# Fitting a minibinder to a RelE/ParE family toxin

The site on this bacterial type II toxin-antitoxin system RelE/ParE family toxin mixes hydrophobic side chains with many arginines and lysines. The chemical problem is to cover a greasy surface without leaving nearby charges stripped of water and unpaired.

Target sequence: MRILDAMYELRFDKNAENVYKKVEVNLVRRLNRCFEHLRENLYSHPNLKRLSGTLSGLYRCRVGDWRVIYEVVESEQVVNILQIVHRGSAYR

Starting minibinder, 88 residues: MTEEEKEVEKQMNELLEKMAKTKDEKEMLKLMKEALEIMKKHKLTEEEIDNYWNLIVMAISPGDKFPEKVYDKLVDKLNKEIDEILKQ

Predicted structure:
């Protein structure tokens, strides 16, 4: 099991940052809990799932109907939040 | 893994590679339509469809590949089409 300690920096891709700024406060709170867990204990969160195939090396955290897609750059001790995307078409 | 599952994976991987390389909105829409047709044809599980949704989103996401309006349109269309597949 790999443990991400408190010194990992979270960085947001522009698309993920734009989504984060626009969503409602209850989702922001849940996303922040996901992000803190990623910084401290990346692989023990029950909603994490390793992706496979051509995009291996990327990870997903599920937050309700939302997905947080991220990568871990070990050489820089960074977690890049690449996307925060709603799965259902009903969200506008 | 069954022969059907191997064929679906092969076809989807080929499409995902093309999606990852293109910066053209019309080509992306064409490739996305092809991927959606494969998912409709093969009666995939909800989990398999969710996984392909994630992979397609990742293919359109790196860097500043598309302007924000184009990205939003692509994701909106993808979500609607996947919802239709899940209803069948």

All structures and outcomes here were computed, so they are plausible predictions that no experiment has checked. The starting design, which served as the first lead, had no reliable placement on the toxin.

## 1. L55F

L55F, in the binder's helix 3, left predicted binding about the same. Neither leucine nor the larger aromatic ring gave a trustworthy complex, so there were no contacts to interpret. The starting design remained the current lead.

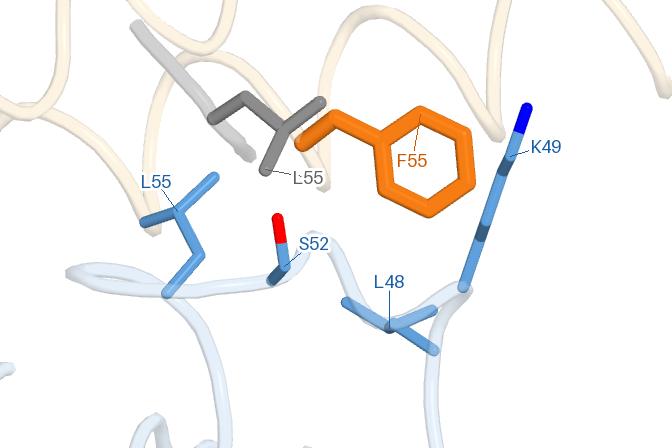
Binder mutation L55F, with the old side chain in gray, the new one in orange, and target L48, K49, S52 and L55 in blue. Only one of the repeated predictions is pictured each time, with dashes for its possible hydrogen bonds; the text goes by what most predictions agree on, which may be fewer bonds.

## 2. D50Y

Predicted binding was weaker with D50Y, also in helix 3, and the mutation was dropped. Giving up a negative charge may be costly against so basic a target, but the docking was too uncertain to confirm that.

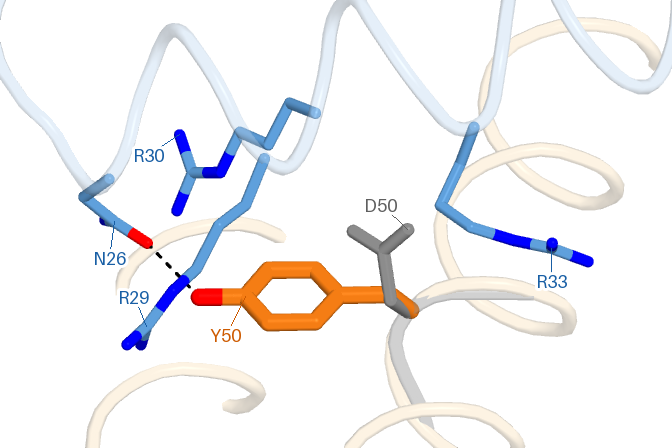
D50Y near target N26, R29, R30 and R33, with the old binder superimposed on the new pose.

## 3. M58P

M58P weakened predicted binding and was discarded. The binder still had no settled position. Proline lacks the backbone NH that a helix needs for hydrogen bonding, so distortion of helix 3 is a reasonable guess.

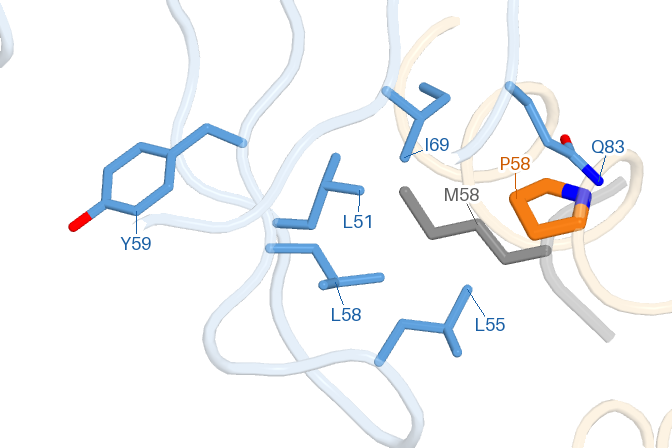
M58P among target L51, L55, L58, Y59, I69 and Q83.

## 4. E17D and N54V

Combining E17D in helix 1 with N54V in helix 3 made predicted binding far stronger, and this candidate became the current lead. The binder now docked convincingly. Its V54 rested against target L48, R60 and I69, while its D17 formed a salt bridge with target R50.

Valine plausibly suits this patch because it can cover hydrophobic side chains and an arginine's carbon stem without burying a polar amide. Neither mutation was tested alone, however, so the credit belongs to the pair.

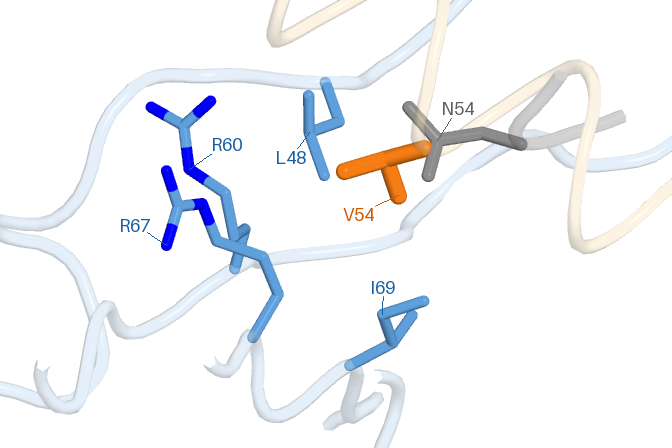
N54V beside target L48, R60, R67 and I69.

## 5. L16Q and A59W

The candidate with L16Q in helix 1 and A59W in helix 3 was predicted to bind more weakly and was set aside. Binder position 16 traded packing against target R50 for a hydrogen bond to T54, and the tryptophan leaned on target L55, which alanine had only grazed.

Although other contacts appeared, binder E47 lost its salt bridges to target R60 and R62, and binder V54 left target L48. Accommodating the bulky ring may have shifted helix 3.

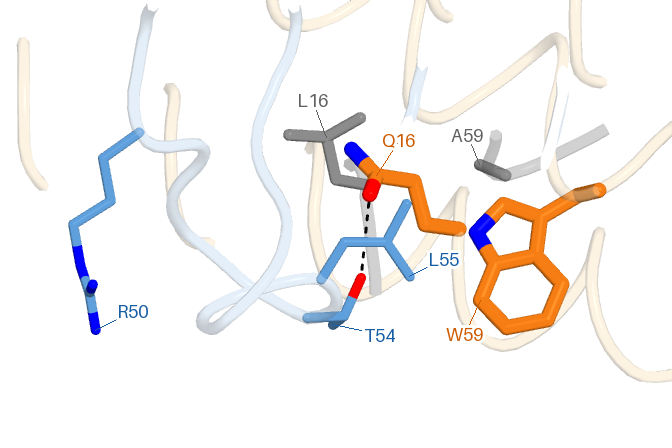
L16Q and A59W with target R50, T54 and L55.

## 6. N51D, W53Y and M58P

N51D, W53Y and M58P, all in helix 3, gave far weaker predicted binding, and none was kept. Binder M58 had nestled among target L58, I69, L82 and Q83, whereas proline reached only I69. Binder Y53 hydrogen-bonded to the backbone of target H86 but lacked tryptophan's packing with V85 and H86. Binder D51 formed a salt bridge to target K49, giving up asparagine's hydrogen bond to R60.

Lost hydrophobic coverage and a strained helix are likely contributors, consistent with the earlier result for M58P alone.

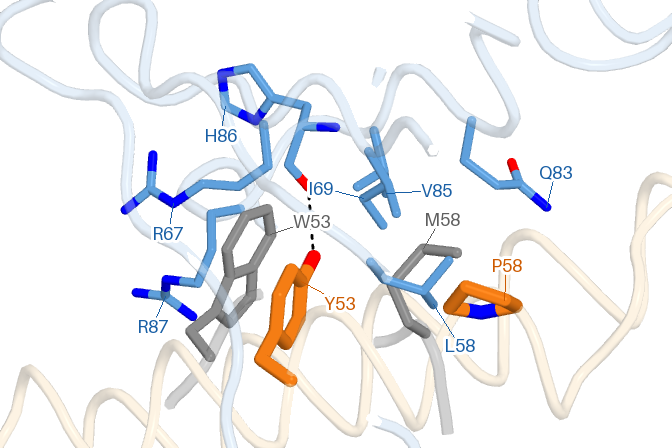
W53Y and M58P facing target L58, R67, I69, Q83, V85, H86 and R87.

## 7. D17Y, P62L and K80E

With D17Y in helix 1, P62L in a loop and K80E in helix 4, predicted binding became much weaker, so the current lead stood. Binder D17 had paired with target R50, binder P62 had packed against target N15, and binder K80 had lain against target Y91. Their replacements made only glancing contacts.

New salt bridges from binder D72 and D76 to target R92 evidently did not compensate. Extra charge pairs do not guarantee a better interface.

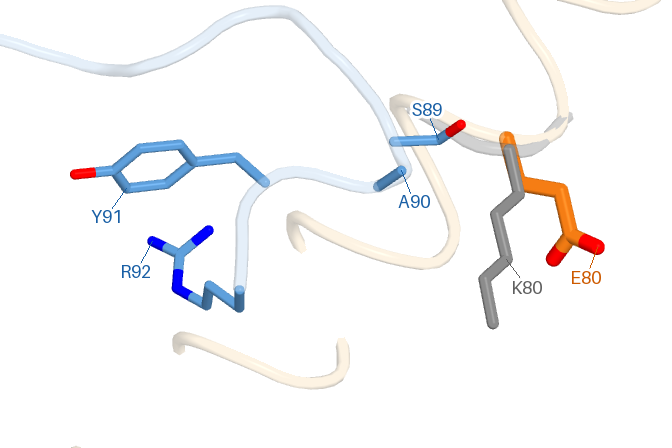
K80E near target S89, A90, Y91 and R92.

## 8. Y71F

Removing a hydroxyl from helix 4 with Y71F strengthened predicted binding, and the mutation was carried forward. Both rings merely brushed target Q83 and V85, so direct contacts do not explain the gain.

The effect may have been a small repositioning. The backbone of binder D50 gained a hydrogen bond to target R60, binder N79 switched from the backbone of target G88 to that of R87, and binder W53 lost its packing with target H86.

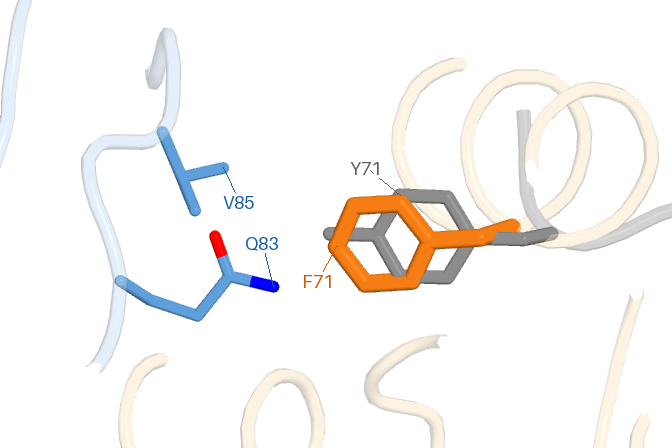
Y71F alongside target Q83 and V85.

## 9. S61L, P62Y and D76W

S61L in helix 3, P62Y in the adjoining loop and D76W in helix 4 produced stronger predicted binding and a new lead. Binder L61 replaced serine's hydrogen bond to target Q83 with packing against N15 and Q83. Binder Y62 lay against target T54, abandoning proline's contacts with N15, which found a hydrogen-bond partner in binder D64. Binder W76 bonded to the backbone of target S89.

The larger side chains probably broadened the interface, though their individual contributions could not be separated.

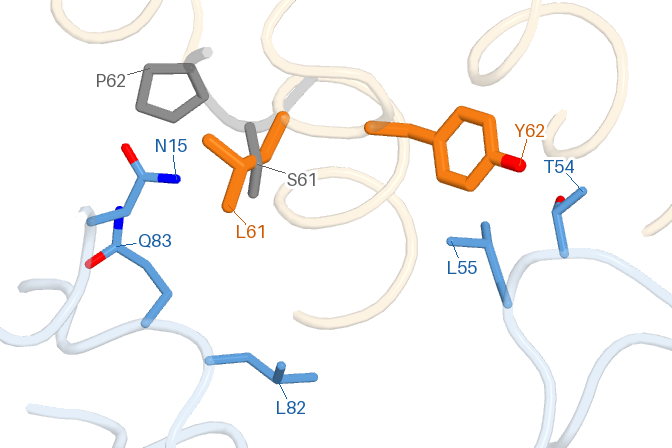
S61L and P62Y with target N15, T54, L55, L82 and Q83.

## 10. N79D and D83S

Predicted binding fell sharply with N79D and D83S in helix 4, and both were rejected. Binder N79 had hydrogen-bonded to the backbone of target H86 and R87, while binder D83 had held target R87 in a salt bridge and hydrogen-bonded to S89. Afterward, the new aspartate engaged only target G88, and the serine packed against target Y91.

Aspartate cannot donate hydrogen bonds as asparagine does, and serine has no charge to offer arginine. Together, these changes probably undid the polar network along this target loop.

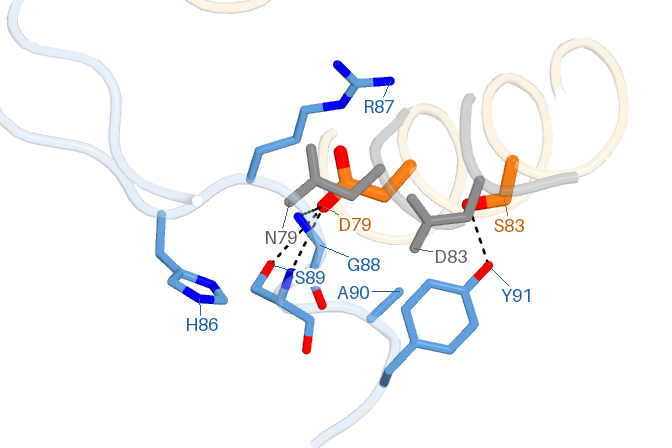
N79D and D83S along target H86 through Y91.

## 11. E48R, V54I and I82F

E48R and V54I in helix 3, together with I82F in helix 4, left predicted binding far weaker and were not retained. Reversing the charge at binder position 48 removed a salt bridge to target K49 and presumably added repulsion. Binder F82 only skimmed target R87, where isoleucine had packed.

Binder I54 kept valine's target partners, L48, R60 and I69, so the contacts gave no clear reason to blame its extra carbon.

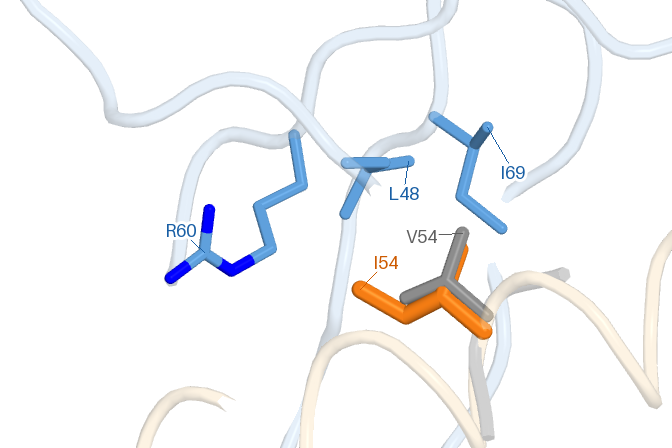
V54I against target L48, R60 and I69.

## 12. Y52F and N79Q

Pairing Y52F in helix 3 with N79Q in helix 4 weakened predicted binding, leaving the current lead in place. Binder position 52 had no lasting target contact with either ring. Binder Q79 preserved the packing along target R87, G88 and S89 and the bond to the H86 backbone, but lost the bond to the R87 backbone.

The longer amide may fit less well, although an effect of Y52F within the binder cannot be excluded.

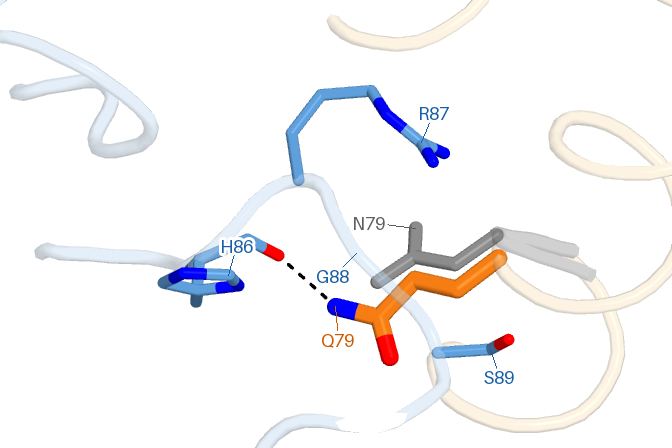
N79Q beside target H86, R87, G88 and S89.

## 13. W53F

On its own, W53F in helix 3 gave stronger predicted binding and joined the current lead. Phenylalanine kept the packing against target V85, H86 and R87 but released R67, which now touched binder V54.

The smaller ring may have let the helix settle more comfortably. The gain came even though binder W76 and N79 lost hydrogen bonds to the backbone of target S89 and R87, respectively.

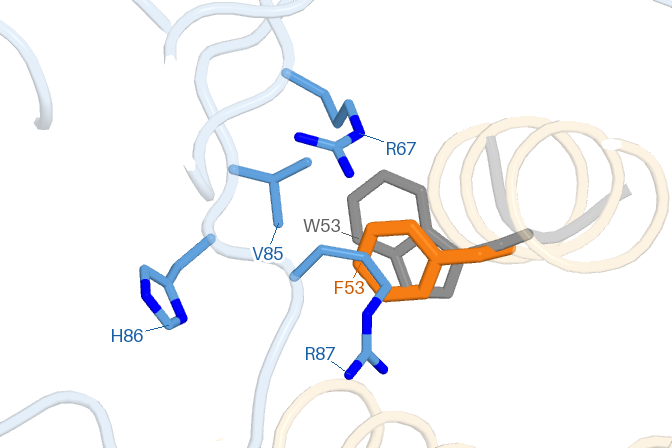
W53F with target R67, V85, H86 and R87.

## 14. A20W, M58E and L61R

A20W in helix 1, plus M58E and L61R in helix 3, resulted in weaker predicted binding, and the candidate was dropped. Binder W20 gained packing against target L55. However, binder E58 lost methionine's contacts with target I69 and L82, binder R61 lost target Q83, and the salt bridge between binder E68 and target K22 disappeared.

Putting a carboxylate on a hydrophobic patch probably cost hydration without supplying a partner for the charge.

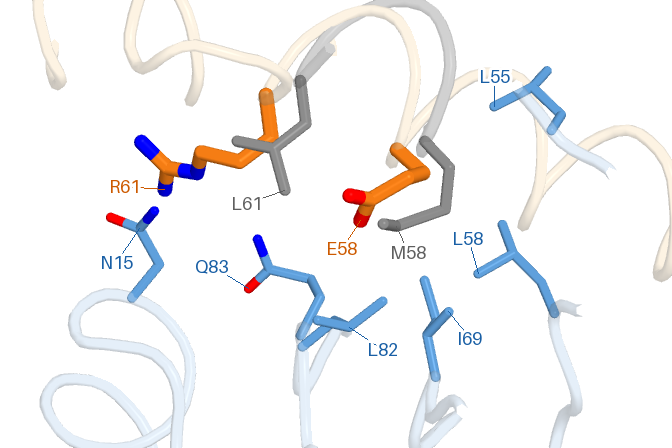
M58E and L61R among target N15, L55, L58, I69, L82 and Q83.

## 15. K80G

K80G in helix 4 made little difference to predicted binding and was not adopted. By this stage the lysine only grazed target S89, as did glycine, so there was apparently little to lose. A new hydrogen bond from the backbone of binder N79 to target R87 brought no clear benefit.

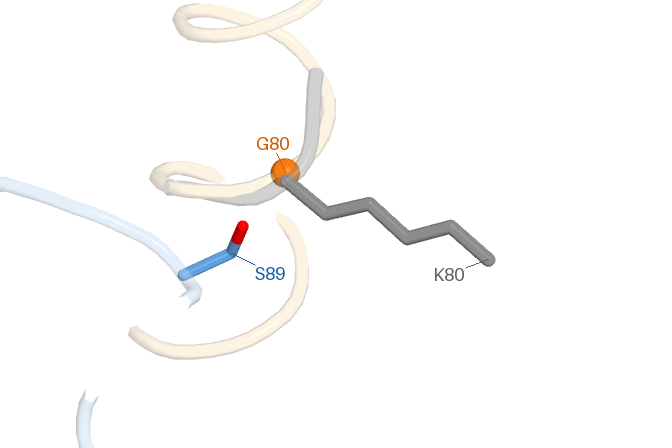
K80G next to target S89.

## 16. E9Q and F71H

Predicted binding held roughly steady with E9Q in helix 1 and F71H in helix 4, and the current lead was unchanged. Binder position 9 lost only a faint contact with target K49, and histidine brushed target Q83 much as phenylalanine had. Both positions seemed peripheral to the interface.

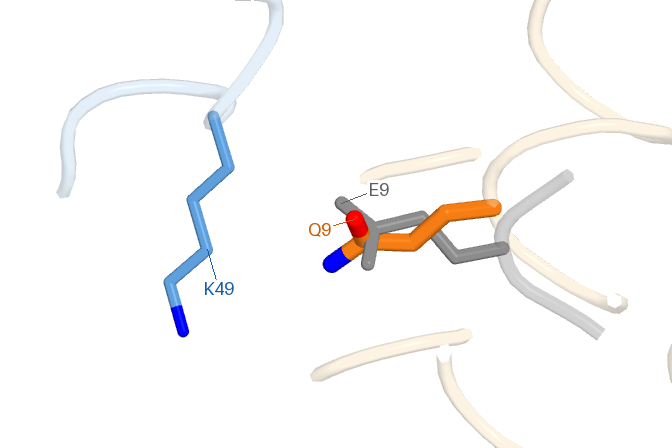
E9Q near target K49.

## 17. D17I, F71Y and V75I

D17I in helix 1, with F71Y and V75I in helix 4, weakened predicted binding, and none was carried forward. Binder D17 no longer had a stable target partner, and the new side chains made faint contacts at most. Elsewhere, target N15 lost its packing with binder L61 and its hydrogen bond to binder D64.

An indirect effect seems likely. Restoring the hydroxyl at binder position 71 may have contributed, since its removal had helped earlier.

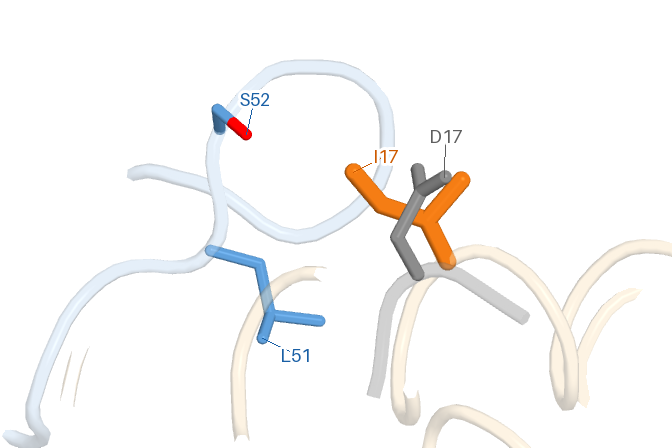
D17I near target L51 and S52.

## What this target wants from a binder

The best design was candidate 13, carrying E17D, W53F, N54V, S61L, P62Y, Y71F and D76W. Its interface was modelled with confidence, and its predicted binding was far stronger than that of the starting design.

Final sequence: MTEEEKEVEKQMNELLDKMAKTKDEKEMLKLMKEALEIMKKHKLTEEEIDNYFVLIVMAILYGDKFPEKVFDKLVWKLNKEIDEILKQ

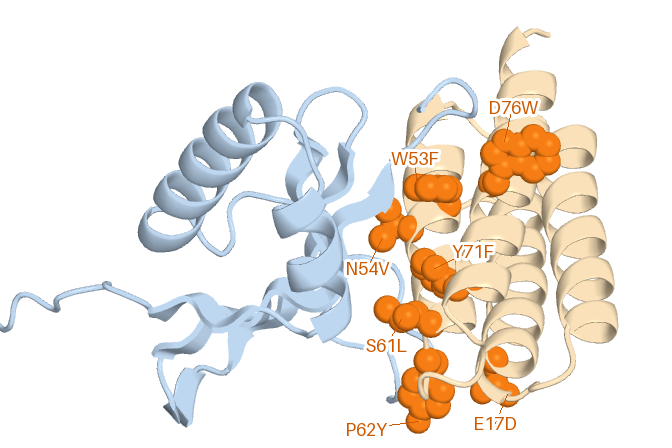
The final complex, with the target in pale blue, the binder in pale orange and the side chains that differ from the start as orange spheres.

The predictions favor a hydrophobic face on binder helix 3. That means phenylalanine at 53 against target V85, H86 and R87, valine at 54 against target L48, R60, R67 and I69, and methionine at 58 against target L58, I69 and L82. Binder L55, V57, L61 and Y62 extend this surface.

Around it, they favor acidic side chains matched to the target's bases. Binder E47 and D50 paired with target R60, and D50 also with R67, while binder D64, E68 and D83 paired with target K14, K22 and R87, respectively. A short amide at binder position 79 suits the target backbone around H86 and G88.

The predictions argue against proline at binder position 58 and tyrosine at 71. Less directly, because the mutations came in groups, they also discourage a charge at 58, arginine at 48, and disturbing the N79 and D83 pair.